Antibody Fv variants against the redox protein YtxJ

The target was YtxJ, a redox-active protein of the bacillithiol system from Bacteroidota, although the sequence used may cover only one domain. The antibody's site centred on a helix near the N-terminus, where hydrophobic side chains lay among acidic ones, and extended onto neighbouring strands and loops.

Target sequence: MGWFKKSTSSDERQSINWRVLKDMEGLDMYNDLSFETPVVFFKHSTRCSISSMAKDRLERDWAYEKEEVIPVYLDLITYRDISNKLSELYGIDHESPQILLVKNGKCIHTSSHSSIDPKKLSLHIG

Starting Fv: VH: EVQLVQSGAEVKKPGASVKVSCKASGYTFTKHIMHWVRQAPGQGLEWIGGIFPAIGKTFYRRKFQGRVTMTADTSTSTVYMELSSLRSEDTAVYYCARLSPYYPALAYWGQGTLVTVSS VL: DVQVTQSPSSLSASVGDRVTITCRSSESVDPEDLFNSISWYLHKPGKAPQLLIYETDELESGVPDRFSGSGSGTDFTLTISSLQPEDFATYYCQQTYYYTSTFGQGTKVEIK

Structure prediction before any mutation:
Amino acid sequence: MGWFKKSTSSDERQSINWRVLKDMEGLDMYNDLSFETPVVFFKHSTRCSISSMAKDRLERDWAYEKEEVIPVYLDLITYRDISNKLSELYGIDHESPQILLVKNGKCIHTSSHSSIDPKKLSLHIG
Amino acid sequence: EVQLVQSGAEVKKPGASVKVSCKASGYTFTKHIMHWVRQAPGQGLEWIGGIFPAIGKTFYRRKFQGRVTMTADTSTSTVYMELSSLRSEDTAVYYCARLSPYYPALAYWGQGTLVTVSS
Amino acid sequence: DVQVTQSPSSLSASVGDRVTITCRSSESVDPEDLFNSISWYLHKPGKAPQLLIYETDELESGVPDRFSGSGSGTDFTLTISSLQPEDFATYYCQQTYYYTSTFGQGTKVEIK
Repeated sequence: MGWFKKSTSSDERQSINWRVLKDMEGLDMYNDLSFETPVVFFKHSTRCSISSMAKDRLERDWAYEKEEVIPVYLDLITYRDISNKLSELYGIDHESPQILLVKNGKCIHTSSHSSIDPKKLSLHIG
Repeated sequence: EVQLVQSGAEVKKPGASVKVSCKASGYTFTKHIMHWVRQAPGQGLEWIGGIFPAIGKTFYRRKFQGRVTMTADTSTSTVYMELSSLRSEDTAVYYCARLSPYYPALAYWGQGTLVTVSS
Repeated sequence: DVQVTQSPSSLSASVGDRVTITCRSSESVDPEDLFNSISWYLHKPGKAPQLLIYETDELESGVPDRFSGSGSGTDFTLTISSLQPEDFATYYCQQTYYYTSTFGQGTKVEIK
């Protein structure tokens, strides 16, 4: 394990830049921003090893530029009300861990557990 | 590259309205949020509100709600700020400034529009 | 509403001096939250404000590296390591919170 130096090159572009979702105003704004740039909500349980593995995979295999996809992290244990609101807003049953790819205010792809793979997002972003 | 060009200075009477324009170029107009900021003589910068043209959403500082209206014309890449029921305290230089959705800071500013409210 | 307070309101300095301006927010800034951040601006009469620092400590493109930002929680600092003649201006910190912005009252840096 090492740290990557921050640079203007490919290393910086390969690092996932998590945005942390902590309130309903944030959820509203990311939903609005999905009309500009696709948003991936990642629902993570800090008490679950499967969630930790999914987070590691997202971080390791993330290959999107900042303007291609906005990655949004949600601690679903601490922010249960927001996790519930995501399910209600997009009509997607709750799973843990789970990603929801949102474009134009609609969830266009979701995956859960070991199916979470950042490489599959490219099938839906283009 | 990115340019924000504002309309010219205005002189208004108390109680009137003023509409300031900000024409944008050098980027995808609908994809970025535009803010309005003013500076009255001897005062600091004061945020007024903004508009997100992609979805037509406006948001105003509570102090200005009921007196300010922001609109966007996508065919001309222009945002407008209209302030009604003008008072002498509304005398200020009004700026449009573009907020970046990737790092929320006002990197691009218009040249400013002086609005003078006098009897 | 978020309130942002700068200190000092004004200061006098000479070319070559190290200048420090502080900014305190009424609400804690979370560095992991994209839309809850601190920025610094330079403003001269008759000119539009100019962005210097965003996200607490990131230098805007084209801004000299004598400018730096730091801080966490509620307390933030802009530092000019060696003041130049063009740096005499009023400086503003700004907290962005999602769609809203709040500016500090400004710090005027004058020639001693």

All the structures and outcomes described here were computed, and none was tested experimentally. Residues are numbered sequentially along each chain, not by an antibody numbering scheme.

In the starting model, CDR-H2 lay against Asp32, Leu33 and Phe35 of the target helix, while heavy-chain Tyr102 in CDR-H3 reached target Arg19, Thr37, Lys66 and Glu67. CDR-L1 ran beside the target strand carrying Arg19 and Val20, and met CDR-L3 over target Met29. This Fv served as the first lead, and each design was made from the current lead and compared with it.

1. Heavy-chain F52Y+I55M was far inferior by the score, and the starting Fv remained the current lead. Both positions lay in CDR-H2, where Phe52 had rested on target Leu33 and Ile55 on target Asp32 and Phe35. The variant could not be placed reliably on the target, so there were no new contacts to inspect. An added hydroxyl or a longer, more flexible side chain may have upset the fit against the helix, but the two effects could not be separated.

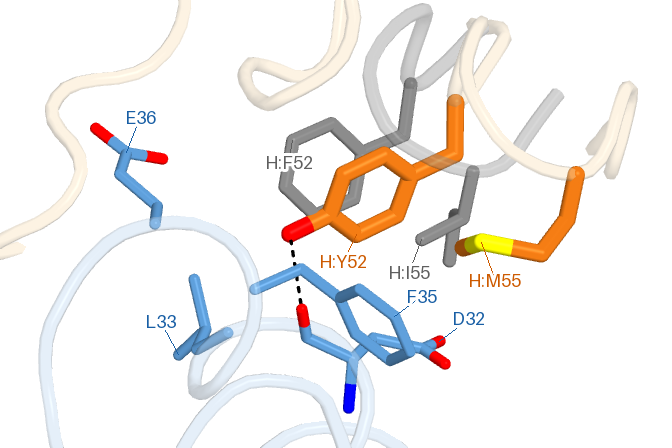
Heavy-chain F52Y+I55M, with the old side chains in gray, the new ones in orange and target Asp32, Leu33, Phe35 and Glu36 in blue. The close-ups each come from a single predicted structure, whose polar contacts are dashed; the text goes by what most predictions agree on, which may be fewer bonds.

2. Light-chain E32I came out about level with the current lead and was not kept. In CDR-L1, the glutamate had leaned on target Val20 and shared a main-chain hydrogen bond with it. Isoleucine preserved the packing, although the hydrogen bond was no longer seen. A hydrophobic side chain is a reasonable neighbour for valine, which may have offset that loss.

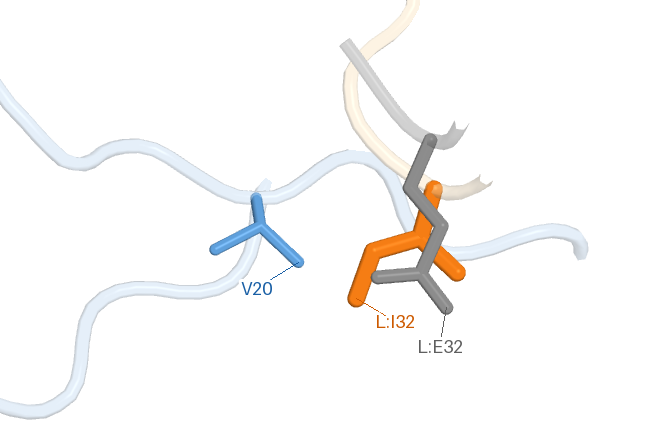
Light-chain E32I beside target Val20.

3. The combination of heavy-chain F52P + light-chain D30A was inferior by the score and was dropped. It removed both the CDR-H2 ring that had covered target Leu33 and the CDR-L1 carboxylate that had formed a salt bridge with target Lys22. No trustworthy arrangement of the complex emerged. Either loss could have mattered, as could the restriction proline places on a loop's backbone.

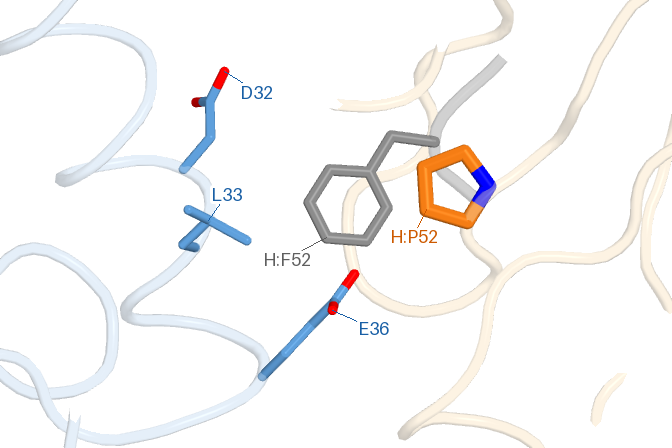
Heavy-chain F52P with target Asp32, Leu33 and Glu36.

4. On its own, heavy-chain I55F proved far inferior to the current lead, which stayed in place. Isoleucine had fitted against target Asp32 and Phe35, whereas with phenylalanine the position of the Fv became uncertain. Hydrophobic character alone was evidently not enough at this CDR-H2 position, though without a dependable model the cause remained unclear.

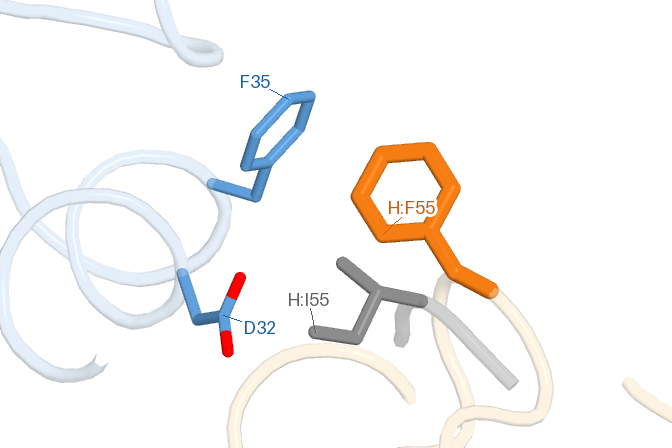
Heavy-chain I55F near target Asp32 and Phe35.

5. Heavy-chain I33A was far superior by the score and became the current lead. The CDR-H1 isoleucine had only grazed target Met29, while the alanine made a backbone hydrogen bond to target Glu36. Heavy-chain Tyr102 also gained a hydrogen bond to the main chain of target Glu67. A plausible reading was that the bulky, branched side chain had contributed little packing while hindering the approach of polar groups, and that trimming it let the heavy-chain loops settle.

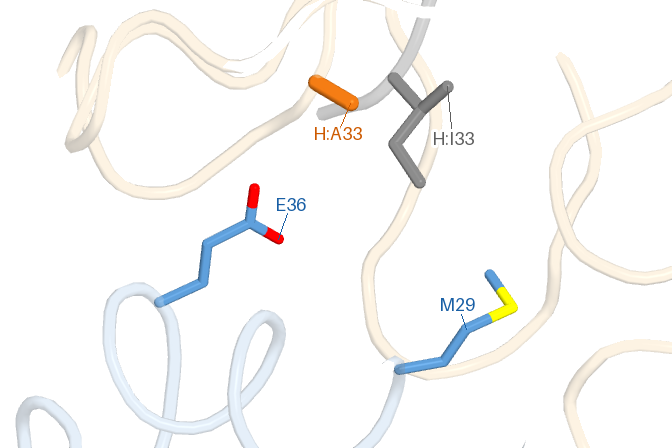
Heavy-chain I33A with target Met29 and Glu36.

6. Adding heavy-chain F52L+A107G gave a superior design, and both substitutions were carried forward. In the current lead, heavy-chain Phe52 had lain against target Asp32, and leucine did the same. Position 107 in CDR-H3 had no persistent contact with the target as either alanine or glycine. Elsewhere, light-chain Tyr54 in the framework gained a hydrogen bond to target Lys66, and light-chain Tyr98 lost its packing against target Asp23. A smaller CDR-H2 side chain or a more flexible CDR-H3 may have adjusted how the Fv sat, but neither substitution could be credited alone.

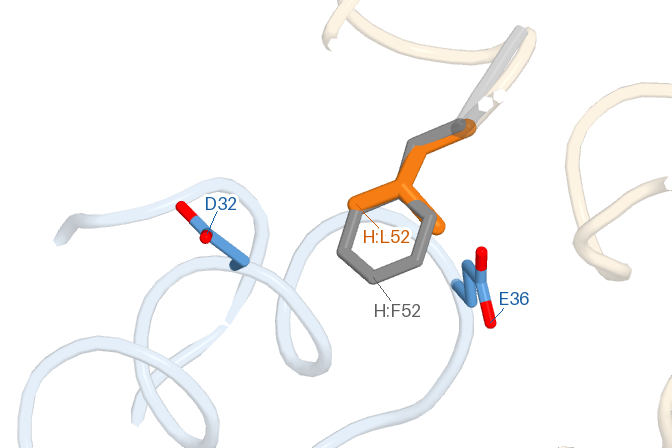
Heavy-chain F52L alongside target Asp32 and Glu36.

7. With heavy-chain K31H+Y102H, the result was inferior by the score, and the lead was unchanged. In CDR-H1, Lys31 had been at the fringe of target Glu36, and histidine merely brushed that residue and target Phe35. The contacts changed more in CDR-H3. There Tyr102 had made a backbone hydrogen bond to target Arg19 and nestled among target Thr37, Lys66 and Glu67, but histidine scarcely reached Glu67.

Heavy-chain Lys57, Pro101 and Tyr103 picked up packing against target Asp32, Glu67 and Leu33, respectively. Meanwhile heavy-chain Ile55 came away from target Asp32, and light-chain Tyr54 lost its bond to target Lys66. Removal of the large tyrosine ring seemed the likelier cause of the decline, although it was not tested separately.

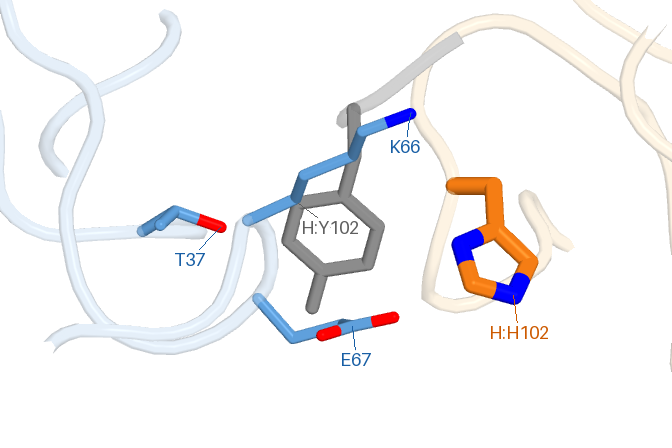
Heavy-chain Y102H with target Thr37, Lys66 and Glu67.

8. Heavy-chain I55Y + light-chain Y98K was roughly equal to the current lead by the score and was not adopted. The new CDR-H2 tyrosine kept the packing against target Asp32 and Phe35 and added a hydrogen bond to Asp32. In CDR-L3, lysine replaced a hydrogen bond to target Asp23 with a salt bridge, while still lying along target Glu25 and Met29. Heavy-chain Tyr102 gained a hydrogen bond to target Thr37.

Both new side chains were chemically suited to this acidic surface, yet they brought no net benefit, and one may have masked the other. The hydroxyl might explain why tyrosine was tolerated where phenylalanine had not been, but the rest of the Fv had also changed since design 4.

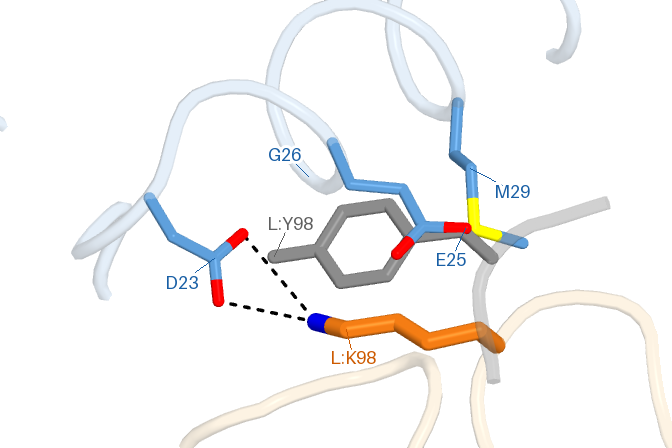
Light-chain Y98K with target Asp23, Glu25, Gly26 and Met29.

9. Heavy-chain I55A was inferior by a large margin and was discarded. Where isoleucine had bridged target Asp32 and Phe35, alanine made no lasting contact. Those two residues lay about one helical turn apart, and a methyl group was probably too short to cover the surface between them. Unlike the isoleucine trimmed in design 5, this one had been making real use of its bulk.

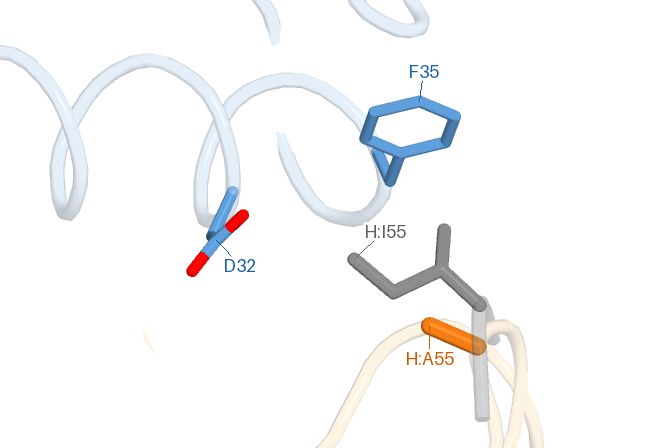
Heavy-chain I55A next to target Asp32 and Phe35.

10. Light-chain L34I gave a design inferior by the score, so leucine was retained. Both isomers sat against target Arg19, Tyr30 and Ile70, and the local contacts in CDR-L1 therefore did not explain the result. The visible loss was the hydrogen bond from light-chain Tyr54 to target Lys66. Moving the branch point closer to the backbone may have nudged the light chain.

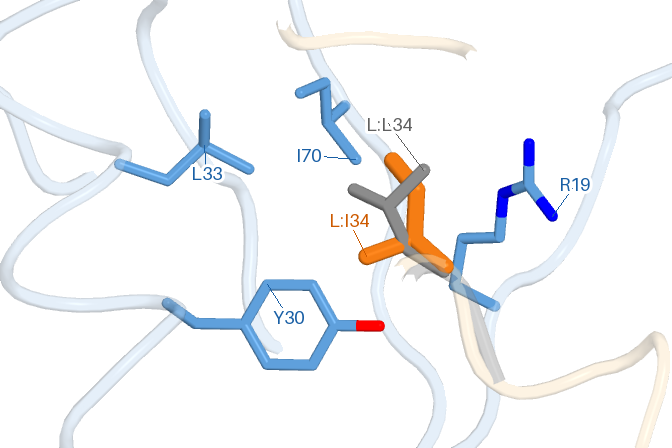
Light-chain L34I with target Arg19, Tyr30, Leu33 and Ile70.

11. Heavy-chain A33H + light-chain F35V was inferior to the current lead, and neither substitution was kept. Histidine still formed a hydrogen bond to target Glu36, in place of the backbone bond seen with alanine. In CDR-L1, Phe35 had spanned target Met29, Tyr30 and Leu33, whereas valine reached only Met29.

The Fv also shifted on the target. Light-chain Tyr99 gained packing against target Asp32 as heavy-chain Leu52 lost it, and light-chain Glu32 gave up both its packing and its main-chain hydrogen bond with target Val20. Renewed bulk in CDR-H1, poorer coverage of the hydrophobic patch, or both could have driven the movement.

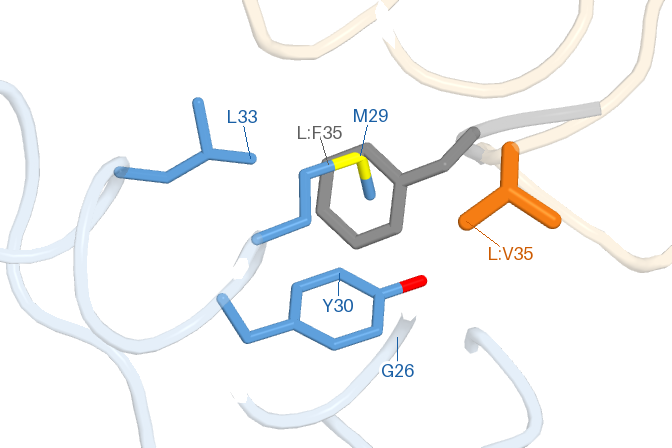
Light-chain F35V with target Gly26, Met29, Tyr30 and Leu33.

12. Light-chain D33N was superior by the score and took over as the current lead. The CDR-L1 aspartate had made only glancing contact with target Arg19, and asparagine had no regular partner on the target, so the contacts did not account for the gain. One possibility was that removing a charge eased repulsion in a loop that also carried light-chain Asp30 and Glu32.

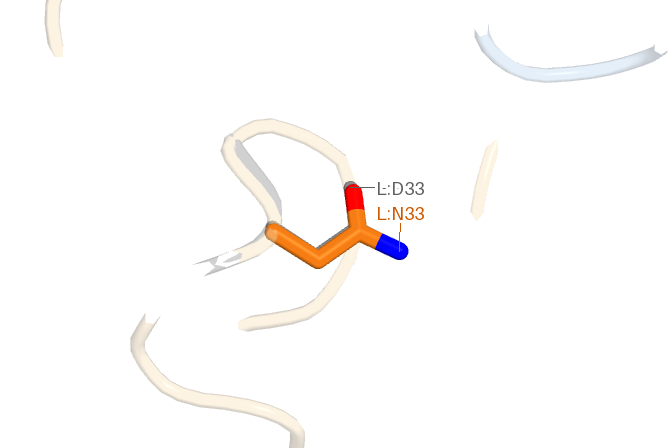
Light-chain D33N, with no target residue near enough to be drawn.

13. Light-chain F35L turned out inferior by the score, and phenylalanine stayed. The ring had covered target Gly26, Met29, Tyr30 and Leu33, and leucine kept all of these except Leu33. Its neighbour, light-chain Leu34, lost touch with target Tyr30 and Ile70. New packing of light-chain Tyr98 against target Gly26, and of light-chain Tyr99 against target Asp32, did not make up the difference. In agreement with the valine variant, this suggested that a broad, flat side chain suited this face of the helix better than a smaller aliphatic one.

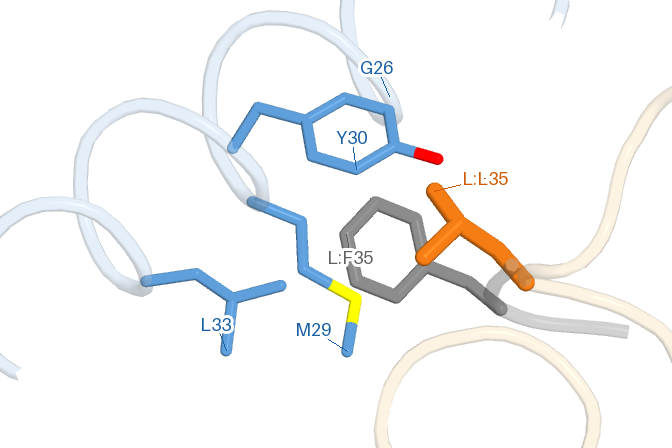
Light-chain F35L beside target Gly26, Met29, Tyr30 and Leu33.

14. Heavy-chain Y103F left the score essentially unchanged and was not carried forward. This CDR-H3 tyrosine had only skimmed target Lys66, and phenylalanine made no sustained contact, while the adjacent heavy-chain Tyr102 gained a hydrogen bond to target Thr37. The hydroxyl that was removed thus appeared dispensable.

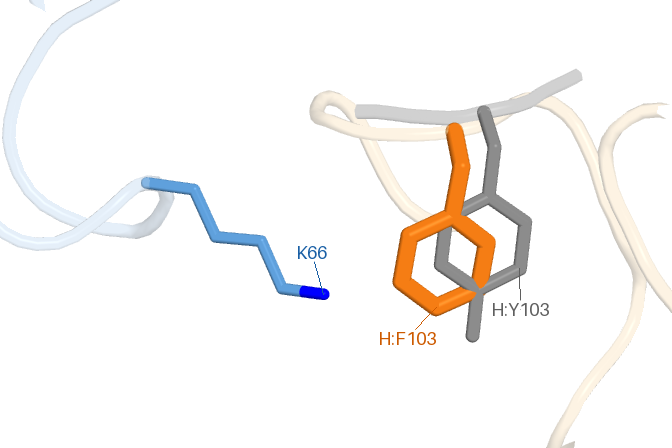
Heavy-chain Y103F near target Lys66.

The best of the series was design 12, which carried heavy-chain I33A+F52L+A107G and light-chain D33N. It was far superior to the starting Fv by the score, and its interface was predicted with confidence.

Final Fv: VH: EVQLVQSGAEVKKPGASVKVSCKASGYTFTKHAMHWVRQAPGQGLEWIGGILPAIGKTFYRRKFQGRVTMTADTSTSTVYMELSSLRSEDTAVYYCARLSPYYPALGYWGQGTLVTVSS VL: DVQVTQSPSSLSASVGDRVTITCRSSESVDPENLFNSISWYLHKPGKAPQLLIYETDELESGVPDRFSGSGSGTDFTLTISSLQPEDFATYYCQQTYYYTSTFGQGTKVEIK

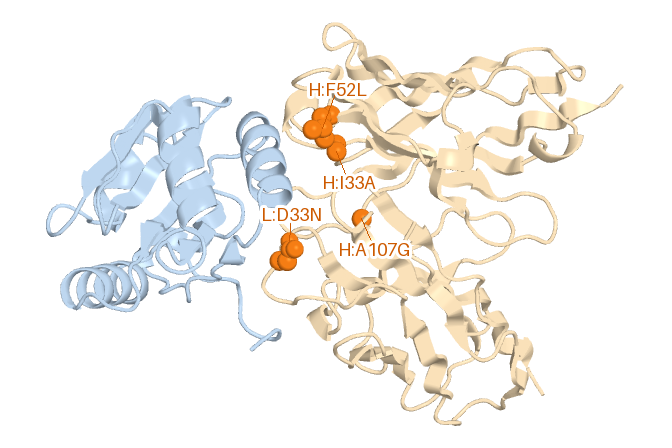
The whole final complex, with the target in pale blue, the Fv in pale orange and the side chains that differ from the start as orange spheres.

Taken together, the predictions favored a binder that covered the exposed face of the target helix with closely fitting hydrophobic side chains. On the light chain, that meant phenylalanine at position 35 over target Met29, Tyr30 and Leu33, and leucine at position 34 against target Arg19, Tyr30 and Ile70. On the heavy chain, it meant isoleucine at position 55 against target Asp32 and Phe35, with tyrosine tolerated in one paired design. A small residue at heavy-chain position 33, near target Glu36, gave the largest gain, and heavy-chain Tyr102 probably anchored the region around target Lys66 and Glu67. Neutral asparagine was preferred to aspartate at light-chain position 33, while heavy-chain Leu52 and Gly107 were favored as a pair.

Complementary charges surrounded this core in the final model. Heavy-chain Lys57 paired with target Asp32, light-chain Asp30 and Glu32 with target Lys22, and light-chain Glu55 with target Arg19. Light-chain Tyr98 and Tyr99 combined packing against target Met29 with hydrogen bonds to target Asp23 and Asp32, respectively. None of these polar contacts was shown to be essential on its own.

The predictions argued against alanine or phenylalanine at heavy-chain position 55, isoleucine at heavy-chain position 33 or light-chain position 34, and smaller aliphatic residues at light-chain position 35. On the weaker evidence of paired substitutions, they also cautioned against tyrosine or proline at heavy-chain position 52, methionine at heavy-chain position 55, and histidine at heavy-chain positions 33 and 102.